# Nanobody variants against YedF

Our target is the sulfurtransferase-like selenium metabolism protein YedF, from Bacillales.

Here is its sequence: MVIDYTLDLRGEPCPFPVIYSLETLKDMKKGEVLQVIADCPASFKNVPEEVVKHGYTLAKEPYKDGQDLYFFIQV

And here is the starting nanobody, numbered sequentially along the chain: QVQLVESGGGLVQPGGSLRLSCAASGFTYDIYRDNWVRQPPGKGLEWVSGINGDGNYKTYADSVEGRFTIIRDNDKKMVYLQMTSLKTEDTAVYYCARLEFKKGGDGTYHEGQGTQVTVSS

Computed backbone of the complex, before any changes:
């Protein structure tokens, strides 16, 4: 899997990881992959749910590494 | 590399208007999106509005839609927030923020120092 862009949002409170992920995805080209890193716990559920609702797909299952949350979203 | 400097805040009466400015410096060309974010007194950050690098896609929080307009002037390297019909609940420190990305690299988040907007009779 090729990651085209990485968005590091650690330190951002909820719901900003969701908001910024969606805003970024709208500027990306079809087929590109965005990696998102966040540390707000609610993001682990909210980011995947909202990006899927907006028609994007998960290129890889989200995972945790300590308090860090990793997402991979394909446009 | 990117530096953002907000200005234009002040004291204004309800129903009034104010235009915030954000001067951006540093050049990155892959993807970027500029945002206005605010922090009301004693509350957390609230996203207000966003605009893409080309300026042809704008978004607004429900609470400000129809009253605020985000504007980009790439020749002057400026982003503006034109605020009208201001309410006391619009009182906050307003921050300009940029999300920028380079192909094959890490994205970065930049935020200015903020400018105070006070809406009071």
């Amino acid at each position: 899997m090729v990651i085209d862009y990485t968005l590091d949002l650690r330190g951002e409170p909820c719901p900003f990881p969701v908001i910024y992920s969606l805003e970024t995805l709208k500027d990306m080209k079809k087929g590109e992959v965005l990696q998102v890193i966040a540390d707000c716990p609610a993001s682990f559920k909210n980011v995947p749910e909202e990006v899927v609702k907006h028609g994007y797909t998960l290129a890889k299952e989200p995972y945790k590494d300590g308090q860090d949350l990793y997402f991979f979203i394909q446009v | 590399q990117v530096q953002l400097v907000e200005s234009g805040g002040g004291l204004v009466q309800p129903g009034g208007s104010l235009r915030l400015s954000c001067a951006a410096s540093g050049f990155t060309y892959d993807i970027y999106r500029d945002n206005w974010v605010r922090q009301p007194p004693g509350k957390g950050l609230e996203w207000v509005s966003g605009i893409n690098g080309d300026g042809n896609y704008k978004t607004y929080a429900d609470s400000v839609e129809g009253r605020f307009t985000i504007i980009r002037d790439n020749d002057k390297k400026m982003v503006y927030l034109q605020m009208t019909s201001l309410k006391t609940e619009d009182t906050a420190v307003y921050y300009c923020a940029r999300l920028e990305f380079k192909k094959g690299g890490d994205g970065t988040y930049h935020e200015g120092q903020g400018t105070q907007v006070t809406v009071s009779s």

Every structure and binding effect we discuss is computed, and none is measured.

## Leucine 99 to tyrosine

With leucine 99 to tyrosine, in the nanobody's CDR3 loop, the binder likely ranks below the starting design, which is our baseline. Neither molecule can be placed reliably on the target, so contacts cannot tell us why. We keep leucine.

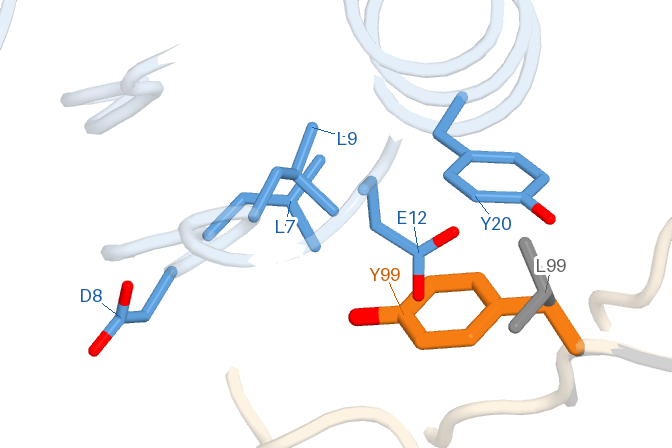
Leucine 99 to tyrosine, with the old binder overlaid on the new pose, shows the old side chain in gray, the new in orange, and target residues including Leu7 and Tyr20 in blue. These views use one predicted model apiece and draw its polar contacts as dashes; the description keeps to bonds found in a majority of the models.

## Isoleucine 31 to lysine

With isoleucine 31 to lysine in place, the binder is predicted to match the baseline. A hydrophobic CDR1 residue becomes positively charged, but the binding orientation remains uncertain, and the baseline stays.

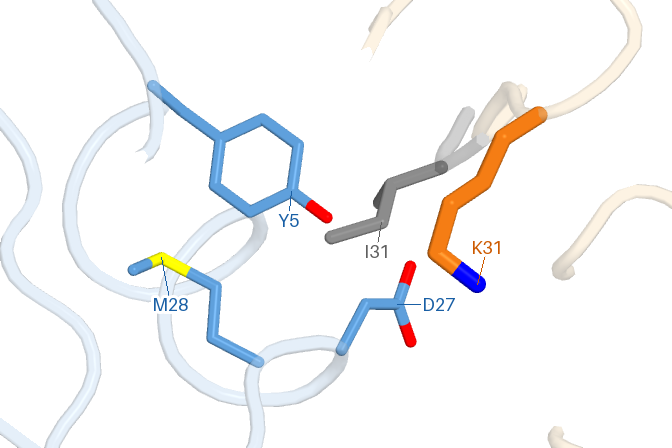
Isoleucine 31 to lysine appears with target Tyr5, Asp27 and Met28.

## Asparagine 52 to valine, phenylalanine 101 to aspartate

For the variant combining asparagine 52 to valine and phenylalanine 101 to aspartate, predicted binding strength shrinks. CDR2 loses a polar group, and CDR3 trades a ring for a charge. Without a dependable structure or separate variants, we cannot blame either mutation. Both are dropped.

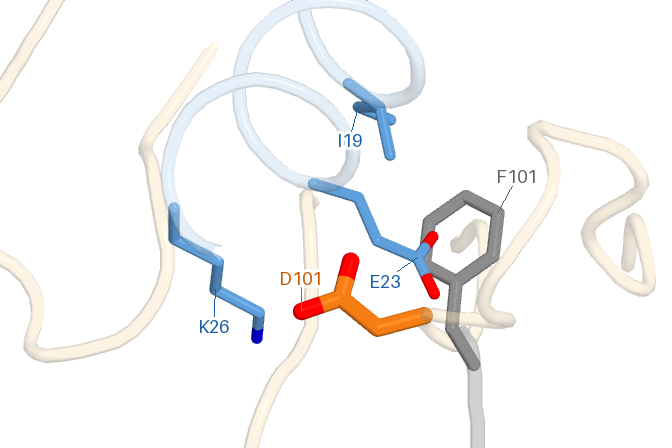
Phenylalanine 101 to aspartate appears with target Ile19, Glu23 and Lys26, the old binder overlaid on the new pose.

## Tyrosine 109 to methionine

With tyrosine 109 to methionine, the binder likely ranks alongside the baseline. A flexible chain replaces a ring in CDR3, and there is still no settled interface to read. We stay with the starting sequence.

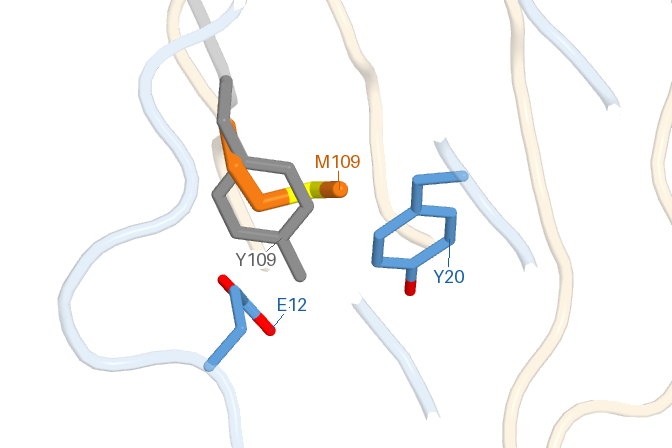
Tyrosine 109 to methionine is drawn with target Glu12 and Tyr20.

## Arginine 33 to phenylalanine, tyrosine 57 to arginine

With arginine 33 to phenylalanine and tyrosine 57 to arginine in place, the binder is predicted to outbind the baseline by a wide margin. Now we have a well-defined complex. Phe33, in CDR1, rests against Tyr20 and Glu23 on a target helix. Arg57, in CDR2, forms salt bridges with target Glu23 and Asp27 and hydrogen-bonds to the Glu23 backbone, although it also lies against the target's positively charged Lys26.

A ring beside a ring and a positive charge beside acids both make chemical sense, but we cannot divide the credit. The pair gives us a new baseline.

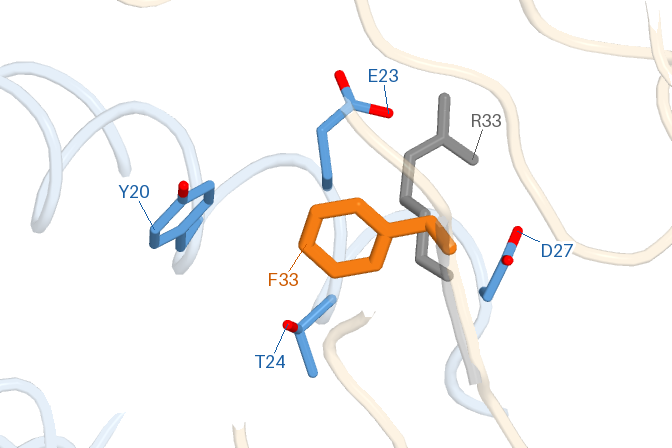
Arginine 33 to phenylalanine appears with target Tyr20, Glu23, Thr24 and Asp27.

## Phenylalanine 33 to arginine, lysine 103 to phenylalanine

For phenylalanine 33 to arginine together with lysine 103 to phenylalanine, computed binding strength falls sharply. The binder's placement becomes uncertain again. Its Lys103 only grazes target Tyr5 in the baseline, so losing Phe33 from the helix is the likelier cause, though neither mutation is isolated. We keep neither.

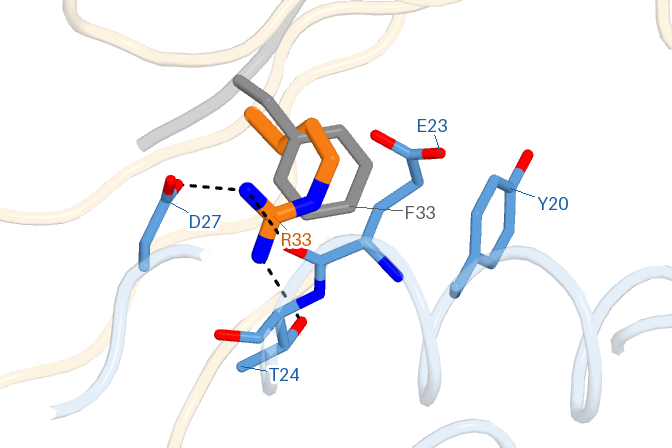
Phenylalanine 33 to arginine appears with target Tyr20, Glu23, Thr24 and Asp27.

## Arginine 57 to asparagine, phenylalanine 101 to isoleucine

With arginine 57 to asparagine and phenylalanine 101 to isoleucine, the binder likely ranks level with the baseline. Ile101 meets target Tyr5, Leu7 and Thr24, just as the ring does. Asn57 still touches target Lys26 but gives up the salt bridges and the backbone hydrogen bond. Those interactions seem dispensable here, perhaps because the repulsion from Lys26 leaves with them. The baseline stands.

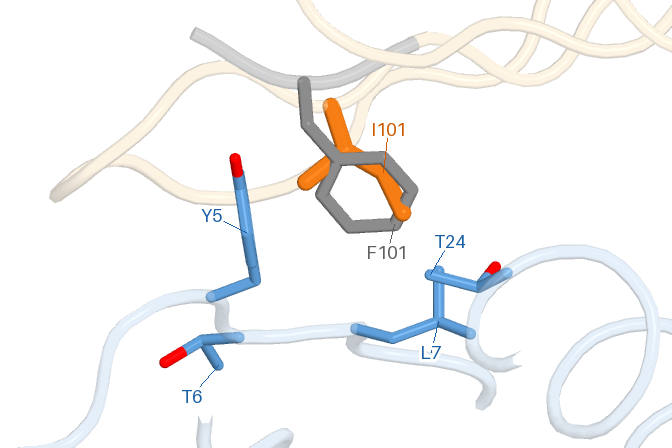
Phenylalanine 101 to isoleucine is drawn with target Tyr5, Thr6, Leu7 and Thr24.

## Arginine 57 to tryptophan, glycine 107 to histidine

With arginine 57 to tryptophan and glycine 107 to histidine in place, the binder is expected to underperform the baseline badly. No reliable arrangement emerges. In the baseline, binder Gly107 hydrogen-bonds to Thr6 on a target strand, backbone to backbone. Histidine might crowd that close approach, or tryptophan might fit poorly against the charged helix. Both are set aside.

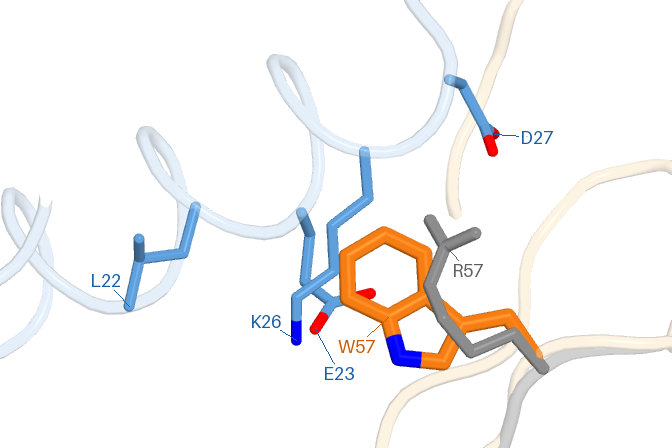
Arginine 57 to tryptophan, overlaid on the earlier design's pose, appears with target Glu23, Lys26 and Asp27.

## Aspartate 106 to threonine

For the aspartate 106 to threonine variant, predicted binding strength persists. In CDR3, Asp106 just brushes target Thr6, while threonine makes fuller contact. That contact and the removal of a charge apparently count for little, so aspartate stays.

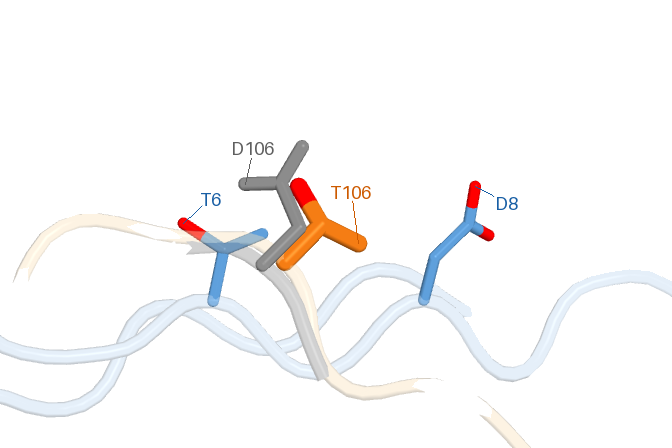
Aspartate 106 to threonine appears with target Thr6 and Asp8.

## Phenylalanine 101 to tyrosine, tyrosine 109 to valine

With phenylalanine 101 to tyrosine and tyrosine 109 to valine, the binder likely ranks far above the baseline. Tyr101 keeps the contacts with target Tyr5, Leu7 and Thr24, spanning strand and helix, and adds a hydrogen bond to Asp27, a natural partner for a hydroxyl. The smaller Val109 stays against target Tyr20 and also meets Glu12.

Notice the changes elsewhere. Binder Gly107 gains a backbone hydrogen bond with target Asp8, suggesting that CDR3 sits better along the strand. Meanwhile, binder Ile31 leaves target Tyr5, Asp27 and Met28, and binder Glu111 approaches the target's similarly charged Glu12. The gain belongs to the pair, and we carry both forward.

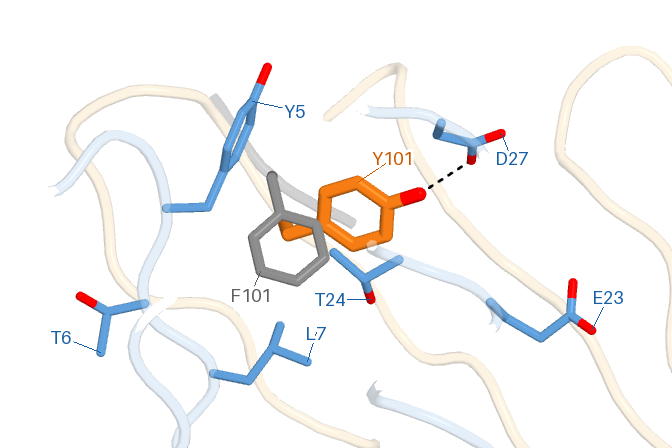
Phenylalanine 101 to tyrosine appears with target Tyr5, Leu7, Thr24 and Asp27.

## Tyrosine 29 to phenylalanine, leucine 99 to tyrosine

With tyrosine 29 to phenylalanine and leucine 99 to tyrosine in place, the binder is predicted to fall far short of the baseline. Position 29 makes no lasting target contact either way. Leu99 touches target Leu7 and Tyr20, whereas Tyr99 keeps only Leu7. Binder Tyr101 also loses target Leu7 and its hydrogen bond to Asp27, so the larger ring probably disturbs the loop. We keep neither mutation.

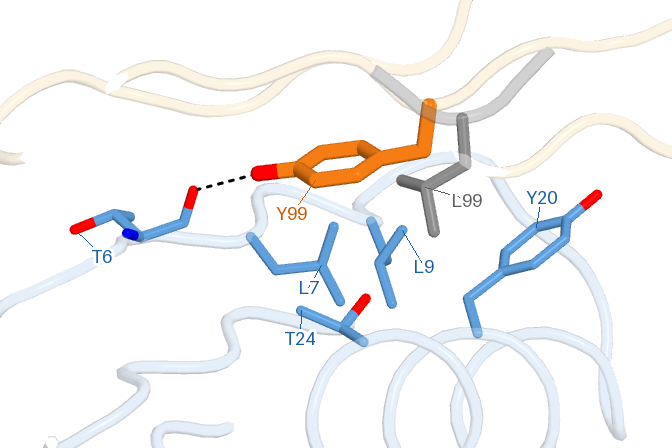
Leucine 99 to tyrosine is drawn with target Leu7, Leu9, Tyr20 and Thr24.

## Glycine 107 to methionine, valine 109 to lysine

For glycine 107 to methionine with valine 109 to lysine, modelled binding strength drops steeply. Met107 touches target Leu7 and keeps the backbone bond to Thr6, but loses the one to Asp8. Lys109 forms a salt bridge with target Glu12 but leaves Tyr20, and binder Tyr101 switches its hydrogen bond from target Asp27 to Thr24. The new contacts apparently cannot pay for the altered fit, and the baseline stays.

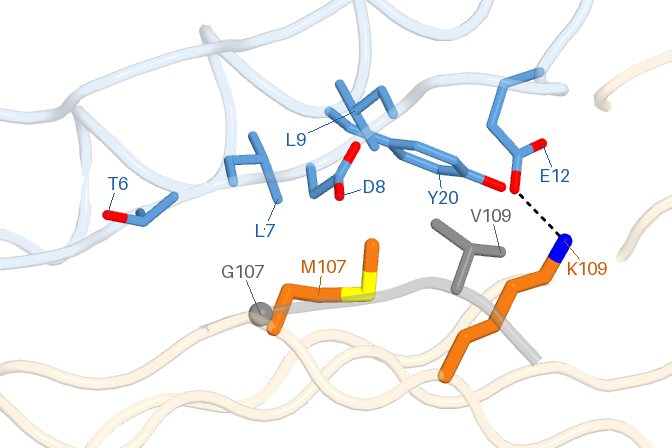
Glycine 107 to methionine and valine 109 to lysine appear with target Thr6, Leu7, Asp8, Glu12 and Tyr20.

## Glycine 107 to leucine

With glycine 107 to leucine alone, the binder likely ranks far below the baseline. Leucine reaches target Tyr5, Leu7 and Thr24, the surface that binder Tyr101 already uses. The backbone bond to target Asp8 disappears, Tyr101 loses Leu7, and binder Lys103 loses its salt bridge to target Asp4. Glycine presumably works by leaving room for its neighbors, and we keep it.

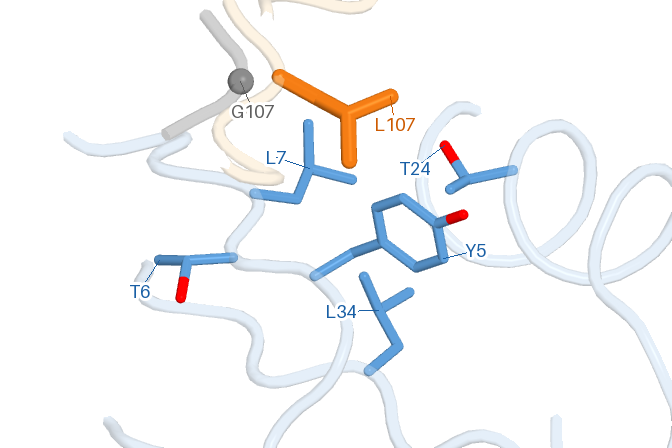
Glycine 107 to leucine appears with target Tyr5, Thr6, Leu7 and Thr24.

## Arginine 57 to tyrosine, valine 109 to histidine

With arginine 57 to tyrosine and valine 109 to histidine in place, the binder is expected to underperform the baseline severely. Rings replace both the charge facing target Glu23 and Asp27 and the compact group against Glu12 and Tyr20. The resulting complex is too uncertain to show which matters more. Neither is retained.

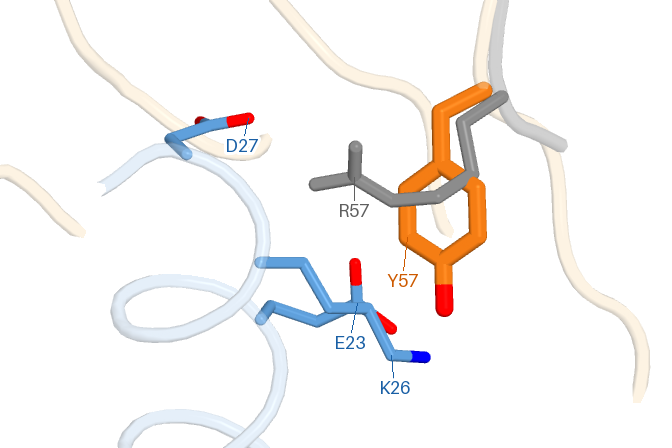
Arginine 57 to tyrosine, overlaid on the earlier design's pose, appears with target Glu23, Lys26 and Asp27.

## Phenylalanine 33 to asparagine, arginine 57 to asparagine

For phenylalanine 33 to asparagine with arginine 57 to asparagine, predicted binding strength shrinks. Asn33 keeps target Glu23 but loses Tyr20, while Asn57 gives up the salt bridges and only skims target Lys26. A new hydrogen bond from binder Thr59 to Glu23 apparently fails to compensate. Since an earlier variant tolerates Asn57, suspicion falls on the missing ring. We drop both.

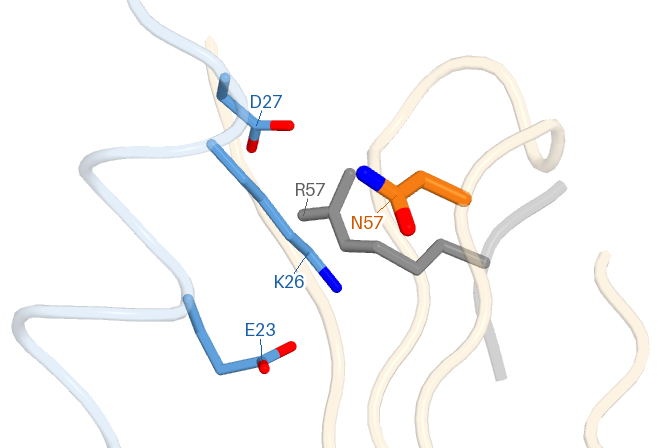
Arginine 57 to asparagine is drawn with target Glu23, Lys26 and Asp27.

## Phenylalanine 33 to glycine

With phenylalanine 33 to glycine, the binder likely ranks below the baseline. This isolates position 33. Its contacts with target Tyr20 and Glu23 vanish, and binder Tyr101 loses target Leu7, although binder Leu45 picks up target Pro13. The ring seems to help seat the binder on the helix, so it stays.

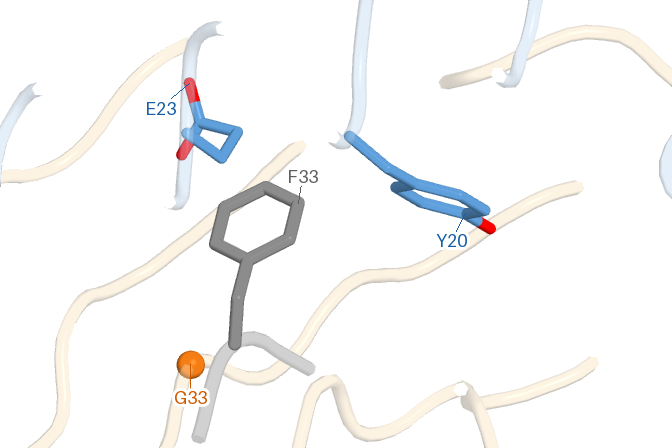
Phenylalanine 33 to glycine appears with target Tyr20 and Glu23.

## Aspartate 106 to leucine

With aspartate 106 to leucine in place, the binder is predicted to outbind the baseline. Where aspartate hardly reaches target Thr6, leucine lies across both Thr6 and Asp8. Removing a negative charge near Asp8 may help, but threonine does that too, without benefit on an earlier baseline. Leucine's broader coverage of the strand is therefore a plausible explanation. We carry it forward.

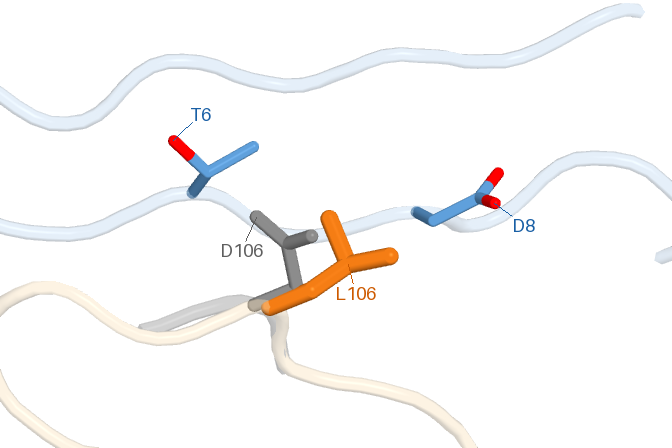
Aspartate 106 to leucine appears with target Thr6 and Asp8.

## Leucine 99 to tyrosine

For leucine 99 to tyrosine on this baseline, computed binding strength falls sharply. Tyr99 keeps target Leu7 and Tyr20 and even hydrogen-bonds to the Tyr20 backbone. Yet binder Tyr101 again loses Leu7. Crowding may be the cost, though the contacts alone hardly explain its size. Leucine stays.

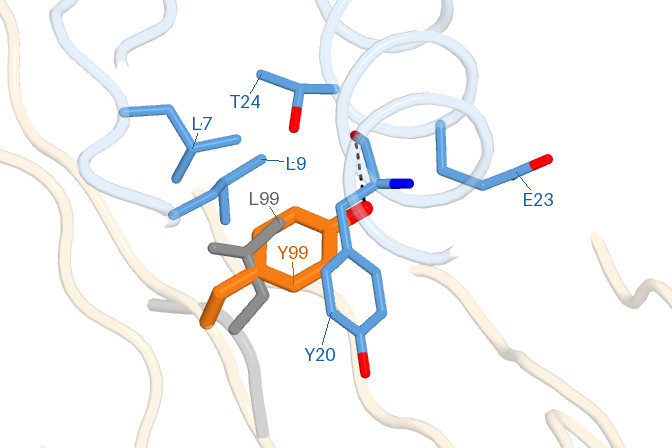
Leucine 99 to tyrosine appears with target Leu7, Tyr20, Glu23 and Thr24.

## Phenylalanine 33 to histidine, tyrosine 101 to asparagine

With phenylalanine 33 to histidine and tyrosine 101 to asparagine, the binder likely ranks alongside the baseline. His33 leaves target Tyr20 and hydrogen-bonds to Asp27 and the Glu23 backbone. Asn101 keeps only target Tyr5 among its old partners and bonds to the Thr6 backbone. Binder Val109 loses target Glu12, but binder Ile31 settles against target Tyr5, Thr24 and Asp27, perhaps covering for the missing tyrosine. We leave the baseline unchanged.

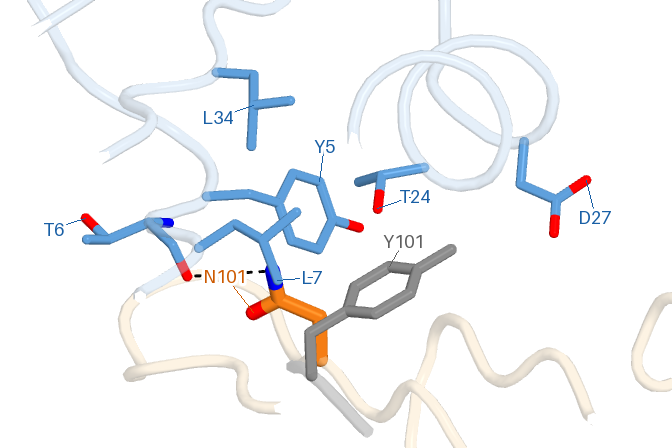
Tyrosine 101 to asparagine is drawn with target Tyr5, Thr6, Thr24 and Asp27.

## What YedF wants from a binder

The best design is predicted to bind far better than the start. It carries arginine 33 to phenylalanine, tyrosine 57 to arginine, phenylalanine 101 to tyrosine, aspartate 106 to leucine and tyrosine 109 to valine.

Here is its sequence: QVQLVESGGGLVQPGGSLRLSCAASGFTYDIYFDNWVRQPPGKGLEWVSGINGDGNRKTYADSVEGRFTIIRDNDKKMVYLQMTSLKTEDTAVYYCARLEYKKGGLGTVHEGQGTQVTVSS

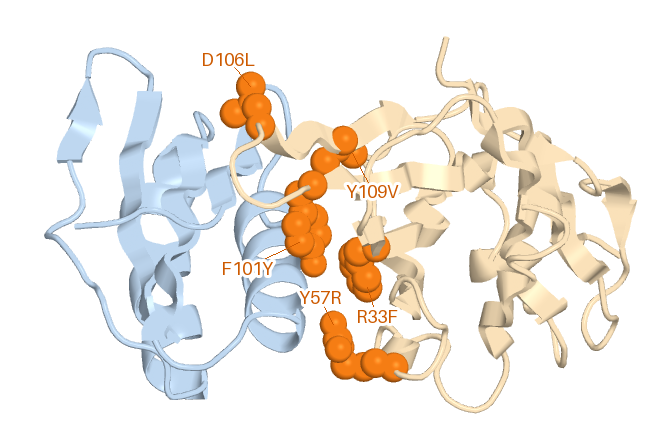
The whole final complex shows the target in pale blue and the binder in pale orange, with side chains that differ from the start as orange spheres.

Along the target's strand, the predictions favor a CDR3 that pairs backbone to backbone, with Gly107 against target Thr6 and Asp8 and a sizeable hydrophobic residue, leucine, at 106. Nearby, binder Gly104 bonds to the backbone of target Asp4, and binder Lys103 forms salt bridges with target Asp4 and Glu32. Between strand and helix, they favor leucine at 99, and tyrosine at 101 paired with a compact valine at 109.

On the helix, they favor a ring at binder position 33, with phenylalanine against target Tyr20, though histidine does about as well when paired with Asn101. Binder Arg57 complements target Glu23 and Asp27, but appears replaceable by asparagine in one combination. The framework's Val37, Leu45 and Trp47, never varied here, provide a hydrophobic surface for target Phe16.

The predictions disfavor bulk at 107, tyrosine at 99 and stripping away the ring at 33. Variants that replace Arg57 with a ring, or Val109 with lysine or histidine, also fare poorly, though always alongside another mutation. Above all, the predictions favor preserving the fit of CDR3 over adding a hydrogen bond or salt bridge that disturbs it.